Researcher: A glutamate sits beside valines and a phenylalanine on the strands of our target, the UPF0145 protein PP_2873, and a nanobody is set against that surface.

The target sequence is: MIISTTSQLEGRPIAEYLGVVSSESVQGIYFVRDFFARFRDFFGGRSQTLESALREAREQATEELKARARQLQADAVVGVDFEISMPSVQGGMVVVFATGTAVRLK

The starting nanobody is: QVQLVETGGGLVQPGGSLKLSCAASGSLSSFVLMGWYRQAPGKQRELVATMHGDRLIYSEDSVKGRFTISRDNAKNTVYLQMNSLKPEDTAVYYCNAIPRANIKKQYWGQGTQVTVSS

Structure prediction before any mutation:
Amino acid sequence: MIISTTSQLEGRPIAEYLGVVSSESVQGIYFVRDFFARFRDFFGGRSQTLESALREAREQATEELKARARQLQADAVVGVDFEISMPSVQGGMVVVFATGTAVRLK
Amino acid sequence: QVQLVETGGGLVQPGGSLKLSCAASGSLSSFVLMGWYRQAPGKQRELVATMHGDRLIYSEDSVKGRFTISRDNAKNTVYLQMNSLKPEDTAVYYCNAIPRANIKKQYWGQGTQVTVSS
Repeated sequence: MIISTTSQLEGRPIAEYLGVVSSESVQGIYFVRDFFARFRDFFGGRSQTLESALREAREQATEELKARARQLQADAVVGVDFEISMPSVQGGMVVVFATGTAVRLK
Repeated sequence: QVQLVETGGGLVQPGGSLKLSCAASGSLSSFVLMGWYRQAPGKQRELVATMHGDRLIYSEDSVKGRFTISRDNAKNTVYLQMNSLKPEDTAVYYCNAIPRANIKKQYWGQGTQVTVSS
């Protein structure tokens, strides 16, 4: 399953548009309160944990997007867009929403 | 437009229990996240617990083992069971929902006061 942010795939013309697919991923992250973050030096391990959560959420949303496209018997998903939300800067979750167009290729 | 209505707050003694309810005006399946925040006087609002579908995503360390989030999809309601309440749990508790249709938007209820005092 090919995933692309472009609307076209060079060398592989689109034969059929099968529909819009979407997916979501939600990941929790542990958040140390400002009091303890002050003791760990302000740039400490929280950024590493956040980066892991973002990467995992994006990867999971992508795998779900592929699965939905396979149910439509697609060869690819084109025009993929990711939207990311962190609803609480002090709390501990990341939401990734992915959309794209499932297509069959010639 | 989504409406969230909290009930179940009140005055309770330390060690007591309360169960908060958040009734949504529409199906819970339209939300990617539903959960509870709280705000004590003079403090910033903080996330207490939140869930994606039936899966717990986050629970604040200070409430783990004491508070349980749950939902009833047939009643479009999310609950917060609060056990072993302490004075430091005193706050206004807010229901929060994030719609699948726009994950950058948040809906909030009016809040329900929980007071833990002798």

How do they meet?

Modeller: Numbering runs sequentially along each chain, with no antibody scheme. Every structure and verdict here comes from computation, and nothing is measured. That glutamate, E24, forms a salt bridge with binder R100 and a hydrogen bond with binder H52. The binder's L33 and I57 rest against target V26 and M93, while CDR3 reaches target S85 and P87. Each variant is built on the best design so far and compared with it.

Researcher: What does T50I/Y58K/I103T do? T50 touches target M93, Y58 has no stable partner, and I103 lies along target E83 to S85, V95 and F97.

Modeller: It ranks higher and is carried forward. The pose shifts, and I50 meets target V89. K58 lies against target G28 and M93 and hydrogen-bonds to the backbone of I29, Q90, G91 and G92. T103 hydrogen-bonds to target S85 and touches F97. Lysine's flexible amine plausibly suits exposed loop carbonyls, though the substitutions share the credit.

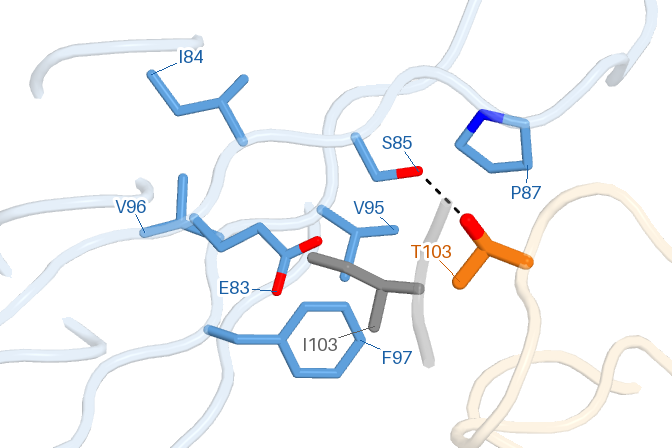
I103T near target S85, V95 and F97, with the old side chain gray, the new one orange and target residues blue. In every panel, a dashed line is a polar contact in that particular model; the discussion ignores those that don't recur across predictions.

Researcher: And V32I/K104Q? V32 only grazes target E24, V26 and V95, and K104 now lacks a stable partner.

Modeller: Predicted affinity increases, making this the best design so far. I32 settles against those same residues and target F97, while Q104 hydrogen-bonds to the target's M86 backbone. Isoleucine's extra carbon probably fills a gap over the strands, but either substitution could account for the gain.

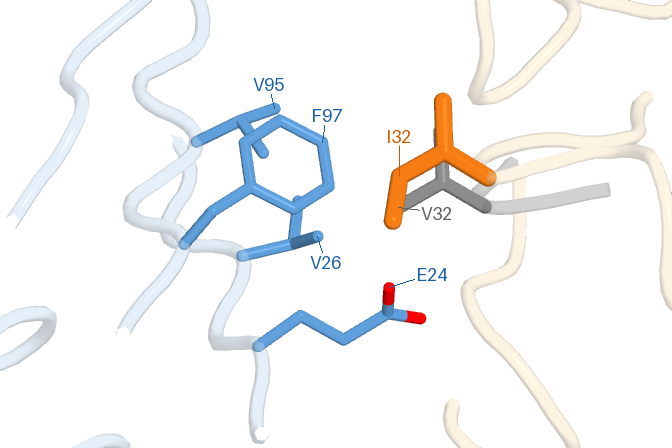
V32I beside target E24, V26, V95 and F97.

Researcher: What about L33M/I50V/Q104D? L33 touches target M93, I50 touches V89, and Q104 bonds to the M86 backbone.

Modeller: It is far inferior by the score, so it is dropped. M33 adds target V26 and P87, but V50 only brushes M93 and D104 finds no lasting partner. Shortening those side chains may cost more than methionine adds.

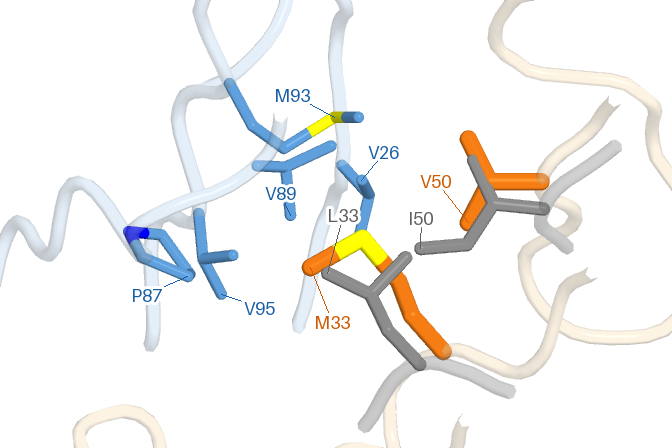
L33M and I50V among target V26, P87, V89 and M93.

Researcher: How does I32Y/H52Y/Q104L fare? I32 covers the target's V26, V95 and F97 patch, H52 bonds to E24, and Q104 to M86.

Modeller: It ranks much lower, with no reliable placement on the target. The tyrosines may crowd the area around target E24, and leucine's side chain cannot hydrogen-bond.

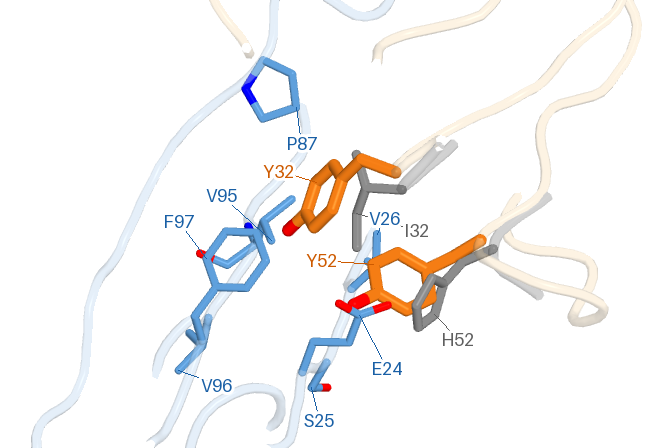
I32Y and H52Y overlaid on the earlier pose, near target E24, V26 and F97.

Researcher: In L33N/I98A/T103S, the outgoing residues touch target M93, P87, and S85 with F97, respectively. What happens?

Modeller: Predicted affinity falls sharply, and the binding mode is uncertain. Each substitution removes nonpolar surface, which may leave too little to bury against the target.

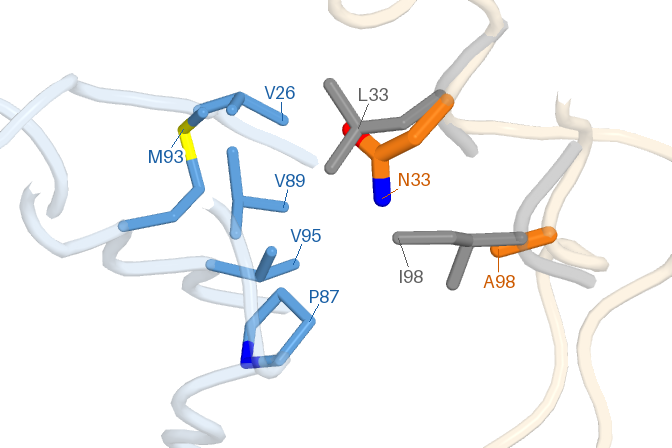
L33N and I98A overlaid on the earlier pose, near target P87 and M93.

Researcher: And L33W/I50M/K58N? L33 and I50 meet target M93 and V89, while K58 bonds to the Q90 to G92 backbone.

Modeller: This variant badly underperforms in silico and yields no trustworthy pose. Tryptophan may be too bulky here, and asparagine too short to reach the loop as lysine does.

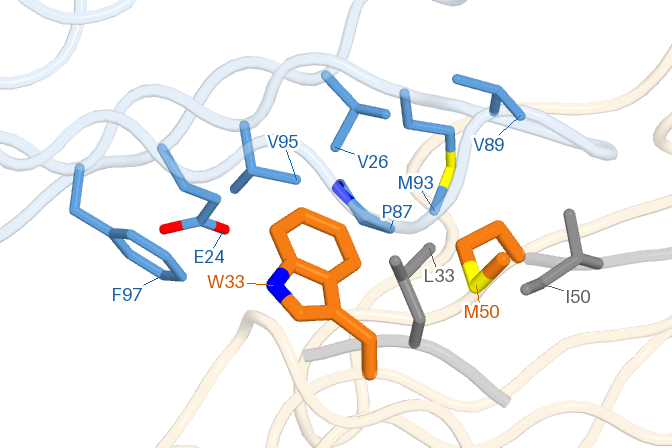
L33W and I50M near target V26, V89 and M93.

Researcher: L33Y/I50T/R100L also replaces the contacts with target M93 and V89, plus the salt bridge to E24. How does it compare?

Modeller: It is greatly inferior by the score, and its position is unresolved. Leucine cannot pair with glutamate's charge, a plausible cost, though the other substitutions may matter as much.

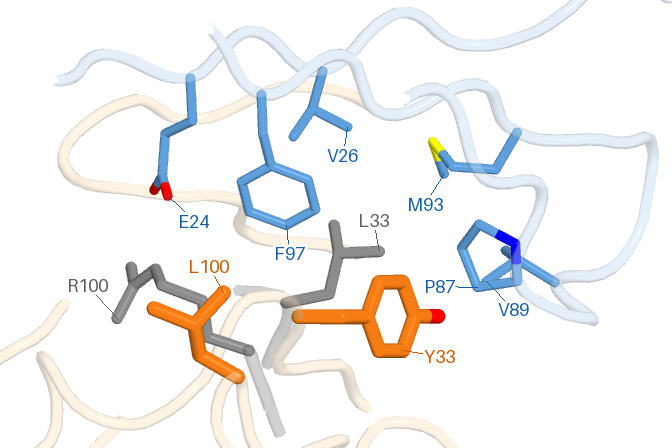
L33Y and R100L overlaid on the earlier pose, near target E24, M93 and F97.

Researcher: What of R55V/R100Y/Q104M? R55 and Q104 bond to the target backbone at V26 and M86, and R100 pairs with E24.

Modeller: A large decrease in predicted affinity follows, with no dependable pose. Losing these polar side chains together probably removes much of what orients the binder.

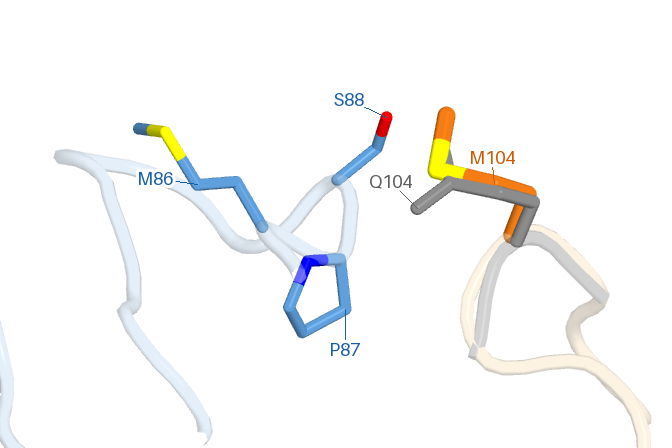
Q104M overlaid on the earlier pose, beside target M86, P87 and S88.

Researcher: And R55S/I98V? R55 bonds to the target's V26 backbone, and I98 rests on P87.

Modeller: It ranks lower. S55 has no lasting contact, V98 only skims target V89, and K58 loses its bond to target Q90. Binder L33 and T103 pick up target P87, apparently without compensating. Both replacements may simply be too short.

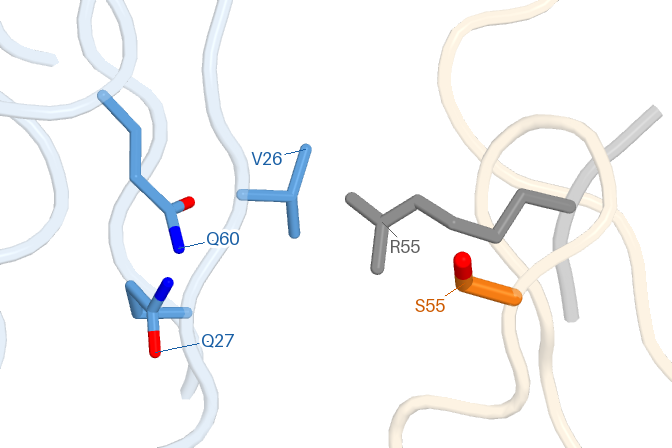
R55S near target V26, Q27 and Q60.

Researcher: How about L33I/R55N/K58P? L33 touches target M93, R55 bonds to V26, and K58 holds the Q90 to G92 loop.

Modeller: It underperforms heavily in silico. The pose moves: N55 meets target F42, P58 grazes R38 and F39, and I33 makes only glancing contacts. Binder H52 loses target E24. Proline cannot donate lysine's hydrogen bonds, which may help release the binder from its site.

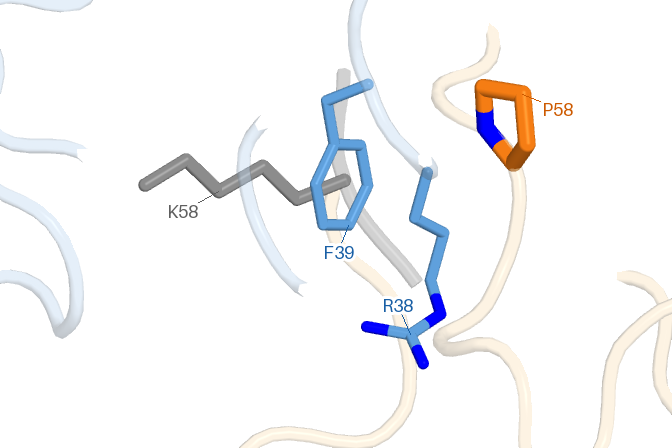
K58P near target R38 and F39, with the old binder overlaid on the new pose.

Researcher: What does I50T/T103P/Q104G give? I50 touches target V89, T103 bonds to S85, and Q104 to M86.

Modeller: The variant ranks far lower. T50 touches target M93 instead, P103 meets S85 and F97 without the hydrogen bond, and G104 has no stable contact. K58 also loses target Q90. The polar links along the target's S85 to M86 stretch likely matter beyond packing alone.

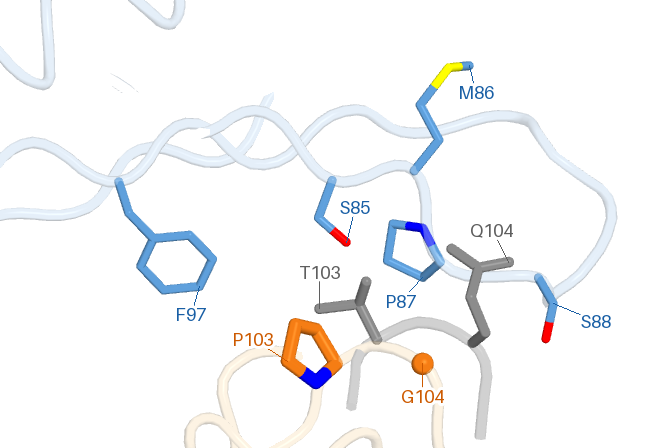
T103P and Q104G beside target S85, M86 and F97.

Researcher: And I50M/T103K, where I50 meets target V89 and T103 meets S85 and F97?

Modeller: Predicted affinity decreases steeply. M50 turns to target M93 and K103 to V95, while K58 loses target G28, Q90 and G92. The longer side chains may unseat the binder enough to loosen its hold on the loop.

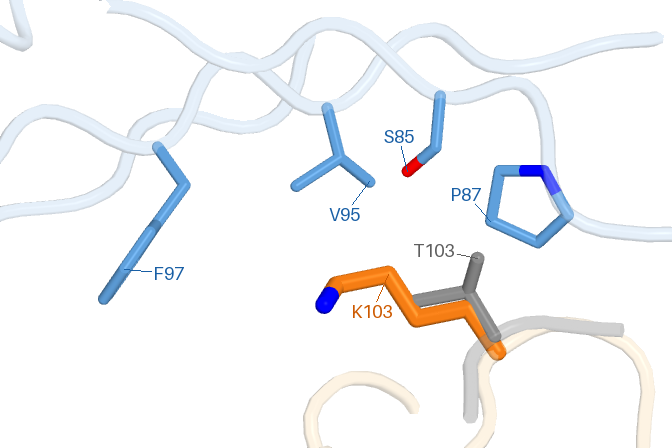
T103K near target S85, V95 and F97.

Researcher: What about R100I/T103V? R100 pairs with target E24, T103 bonds to S85, and both touch F97.

Modeller: It is inferior by the score. I100 scarcely reaches target E24 or F97, and H52 loses its E24 bond too. V103 touches target P87 and F97. Valine has threonine's shape without the hydroxyl, so lost polar pairing at both positions is a reasonable explanation.

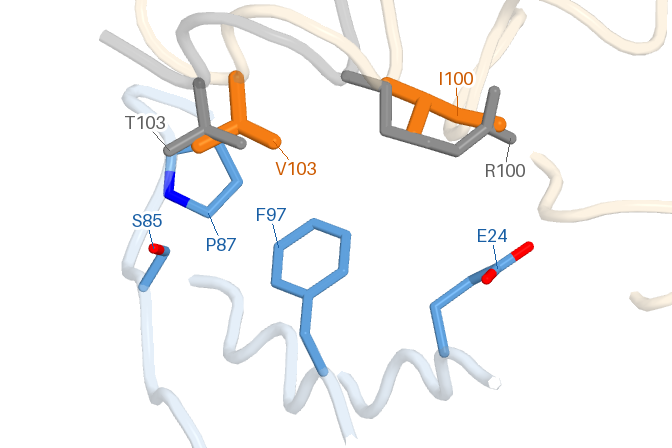
T103V and R100I near target E24, S85, P87 and F97.

Researcher: I32V/K58Y/Q104K restores starting residues where the binder meets the target's strand patch, the Q90 to G92 loop and M86. What follows?

Modeller: It ranks much lower. V32 keeps only target V95, and neither Y58 nor K104 has a stable partner. This supports the value of I32, K58 and Q104 as a group without separating them.

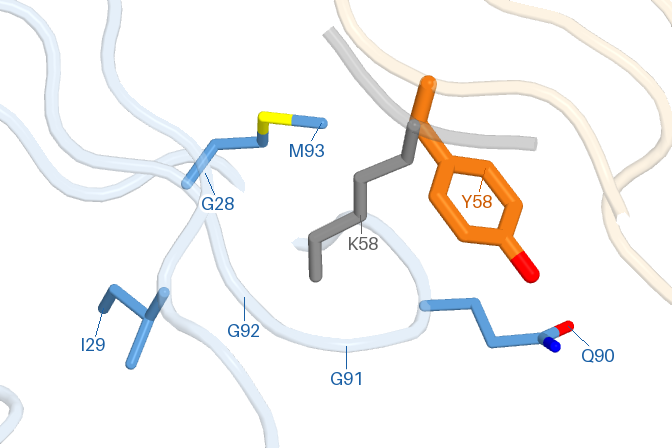
K58Y beside target G28, Q90, G91, G92 and M93.

Researcher: And I50L/K58Y/I98L? I50 and I98 touch target V89 and P87, and K58 bonds to the loop backbone.

Modeller: In silico, it underperforms by a wide margin. L50 meets target M93, L98 meets P87 and V89, and Y58 goes to R38 and F39. Binder E60 gains a salt bridge with target R38, but binder R55 and I57 lose V26. The new contacts seem a poor trade for the original anchors.

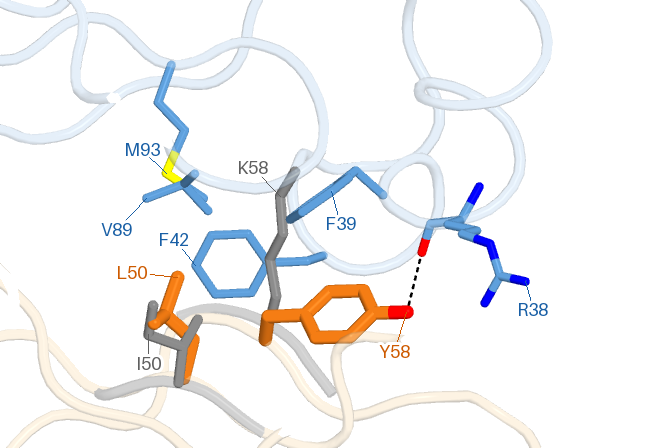
K58Y and I50L near target R38, F39, V89 and M93, with the old binder overlaid on the new pose.

Researcher: How does R55T/R100E/T103S do? The outgoing residues bond to target V26, E24 and S85, respectively.

Modeller: Predicted affinity drops greatly, and no credible pose emerges. E100 would put a negative charge beside target E24, so repulsion is a likely contributor.

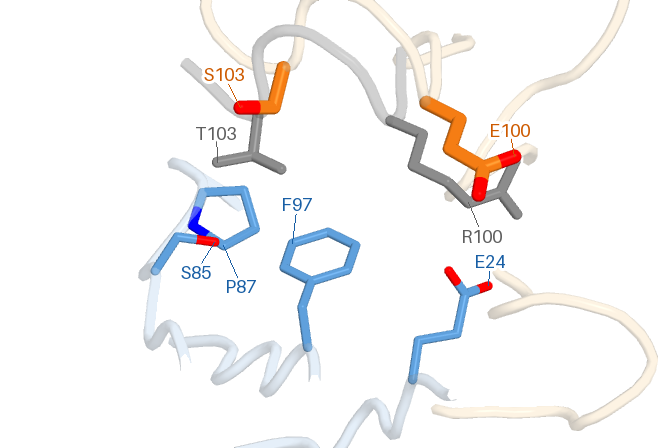
T103S and R100E overlaid on the earlier pose, near target E24, S85 and F97.

Researcher: What of I32T/Q106E? I32 covers target E24, V26, V95 and F97, and Q106 bonds to the S88 backbone.

Modeller: It is far inferior by the score, with no settled placement. Threonine offers less nonpolar surface, and glutamate's side chain cannot donate a hydrogen bond to a backbone carbonyl. Either could be responsible.

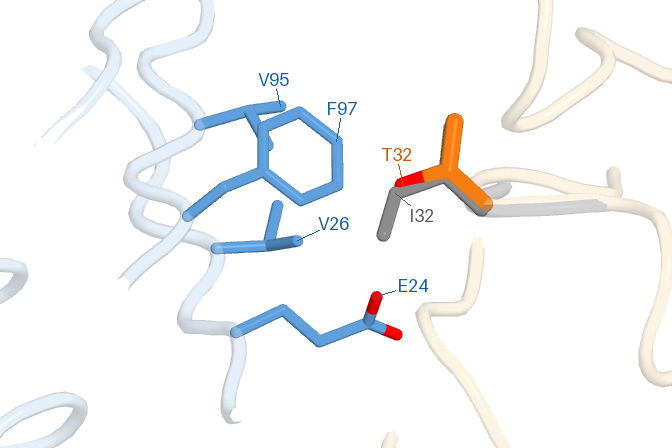
I32T overlaid on the earlier pose, beside target E24, V26, V95 and F97.

Researcher: And I32N/I98V, replacing the isoleucines on that strand patch and on target P87?

Modeller: It ranks far lower, and the pose is uncertain. I98V also appears in R55S/I98V, which keeps a pose and loses less. That casts suspicion on burying polar N32 against the nonpolar patch, though neither variant isolates it.

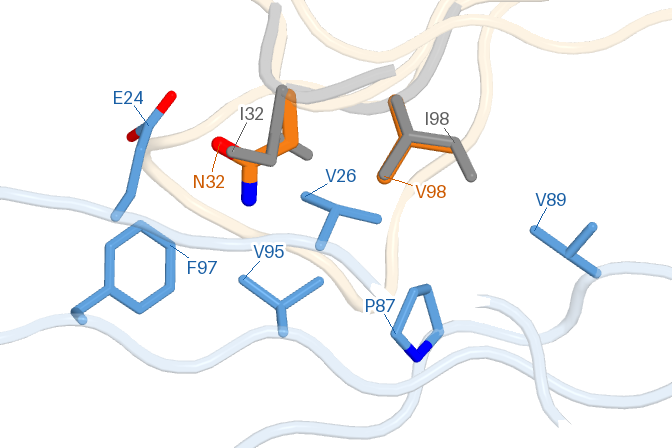
I32N and I98V overlaid on the earlier pose, near target V26, P87, V95 and F97.

Researcher: What does L33V/I50Y/R100M do? L33 touches target M93, I50 touches V89, and R100 pairs with E24.

Modeller: Predicted affinity decreases greatly, without a reliable pose. Valine may fall short, tyrosine may crowd the loop, and methionine has no charge, but there are no dependable contacts to decide among these.

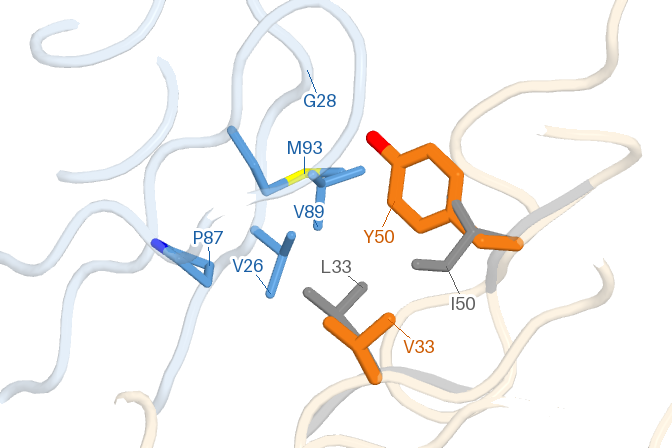
I50Y and L33V overlaid on the earlier pose, near target V26, V89 and M93.

Researcher: Which design is best overall?

Modeller: The one carrying V32I/T50I/Y58K/I103T/K104Q. It ranks far higher than the start, and its predicted interface is moderately confident.

Its sequence is: QVQLVETGGGLVQPGGSLKLSCAASGSLSSFILMGWYRQAPGKQRELVAIMHGDRLIKSEDSVKGRFTISRDNAKNTVYLQMNSLKPEDTAVYYCNAIPRANTQKQYWGQGTQVTVSS

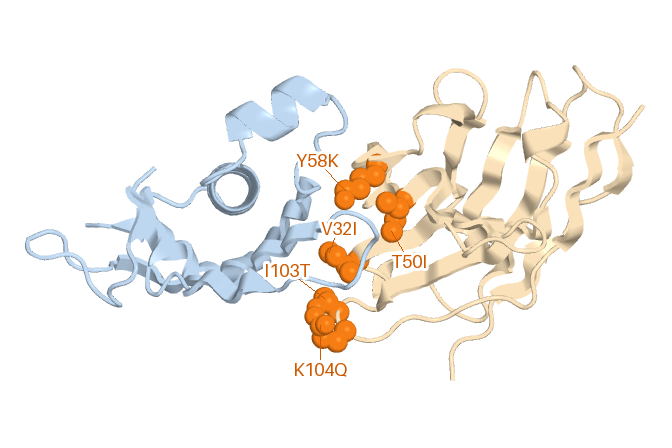
The whole final complex, with the target pale blue, the binder pale orange and side chains that differ from the start as orange spheres.

Researcher: So what does this target want from a binder?

Modeller: The predictions favor medium-sized aliphatic side chains on its nonpolar surface: binder I32 over target V26, V95 and F97, L33 and I57 on M93, I50 on V89, and I98 on P87. Around these they favor hydrogen-bond donors. Binder R100 and H52 engage target E24, K58 reaches the Q90 to G92 backbone, and T103 bonds to S85. Binder R55, Q104 and Q106 meet the target backbone at V26, M86 and S88.

Because substitutions always come in groups, individual preferences are inferences. The predictions disfavor aromatic or polar replacements at binder positions 32, 33 and 50, shortening I98, and giving up the long donors at 55, 58 and 104 or the positive charge facing target E24.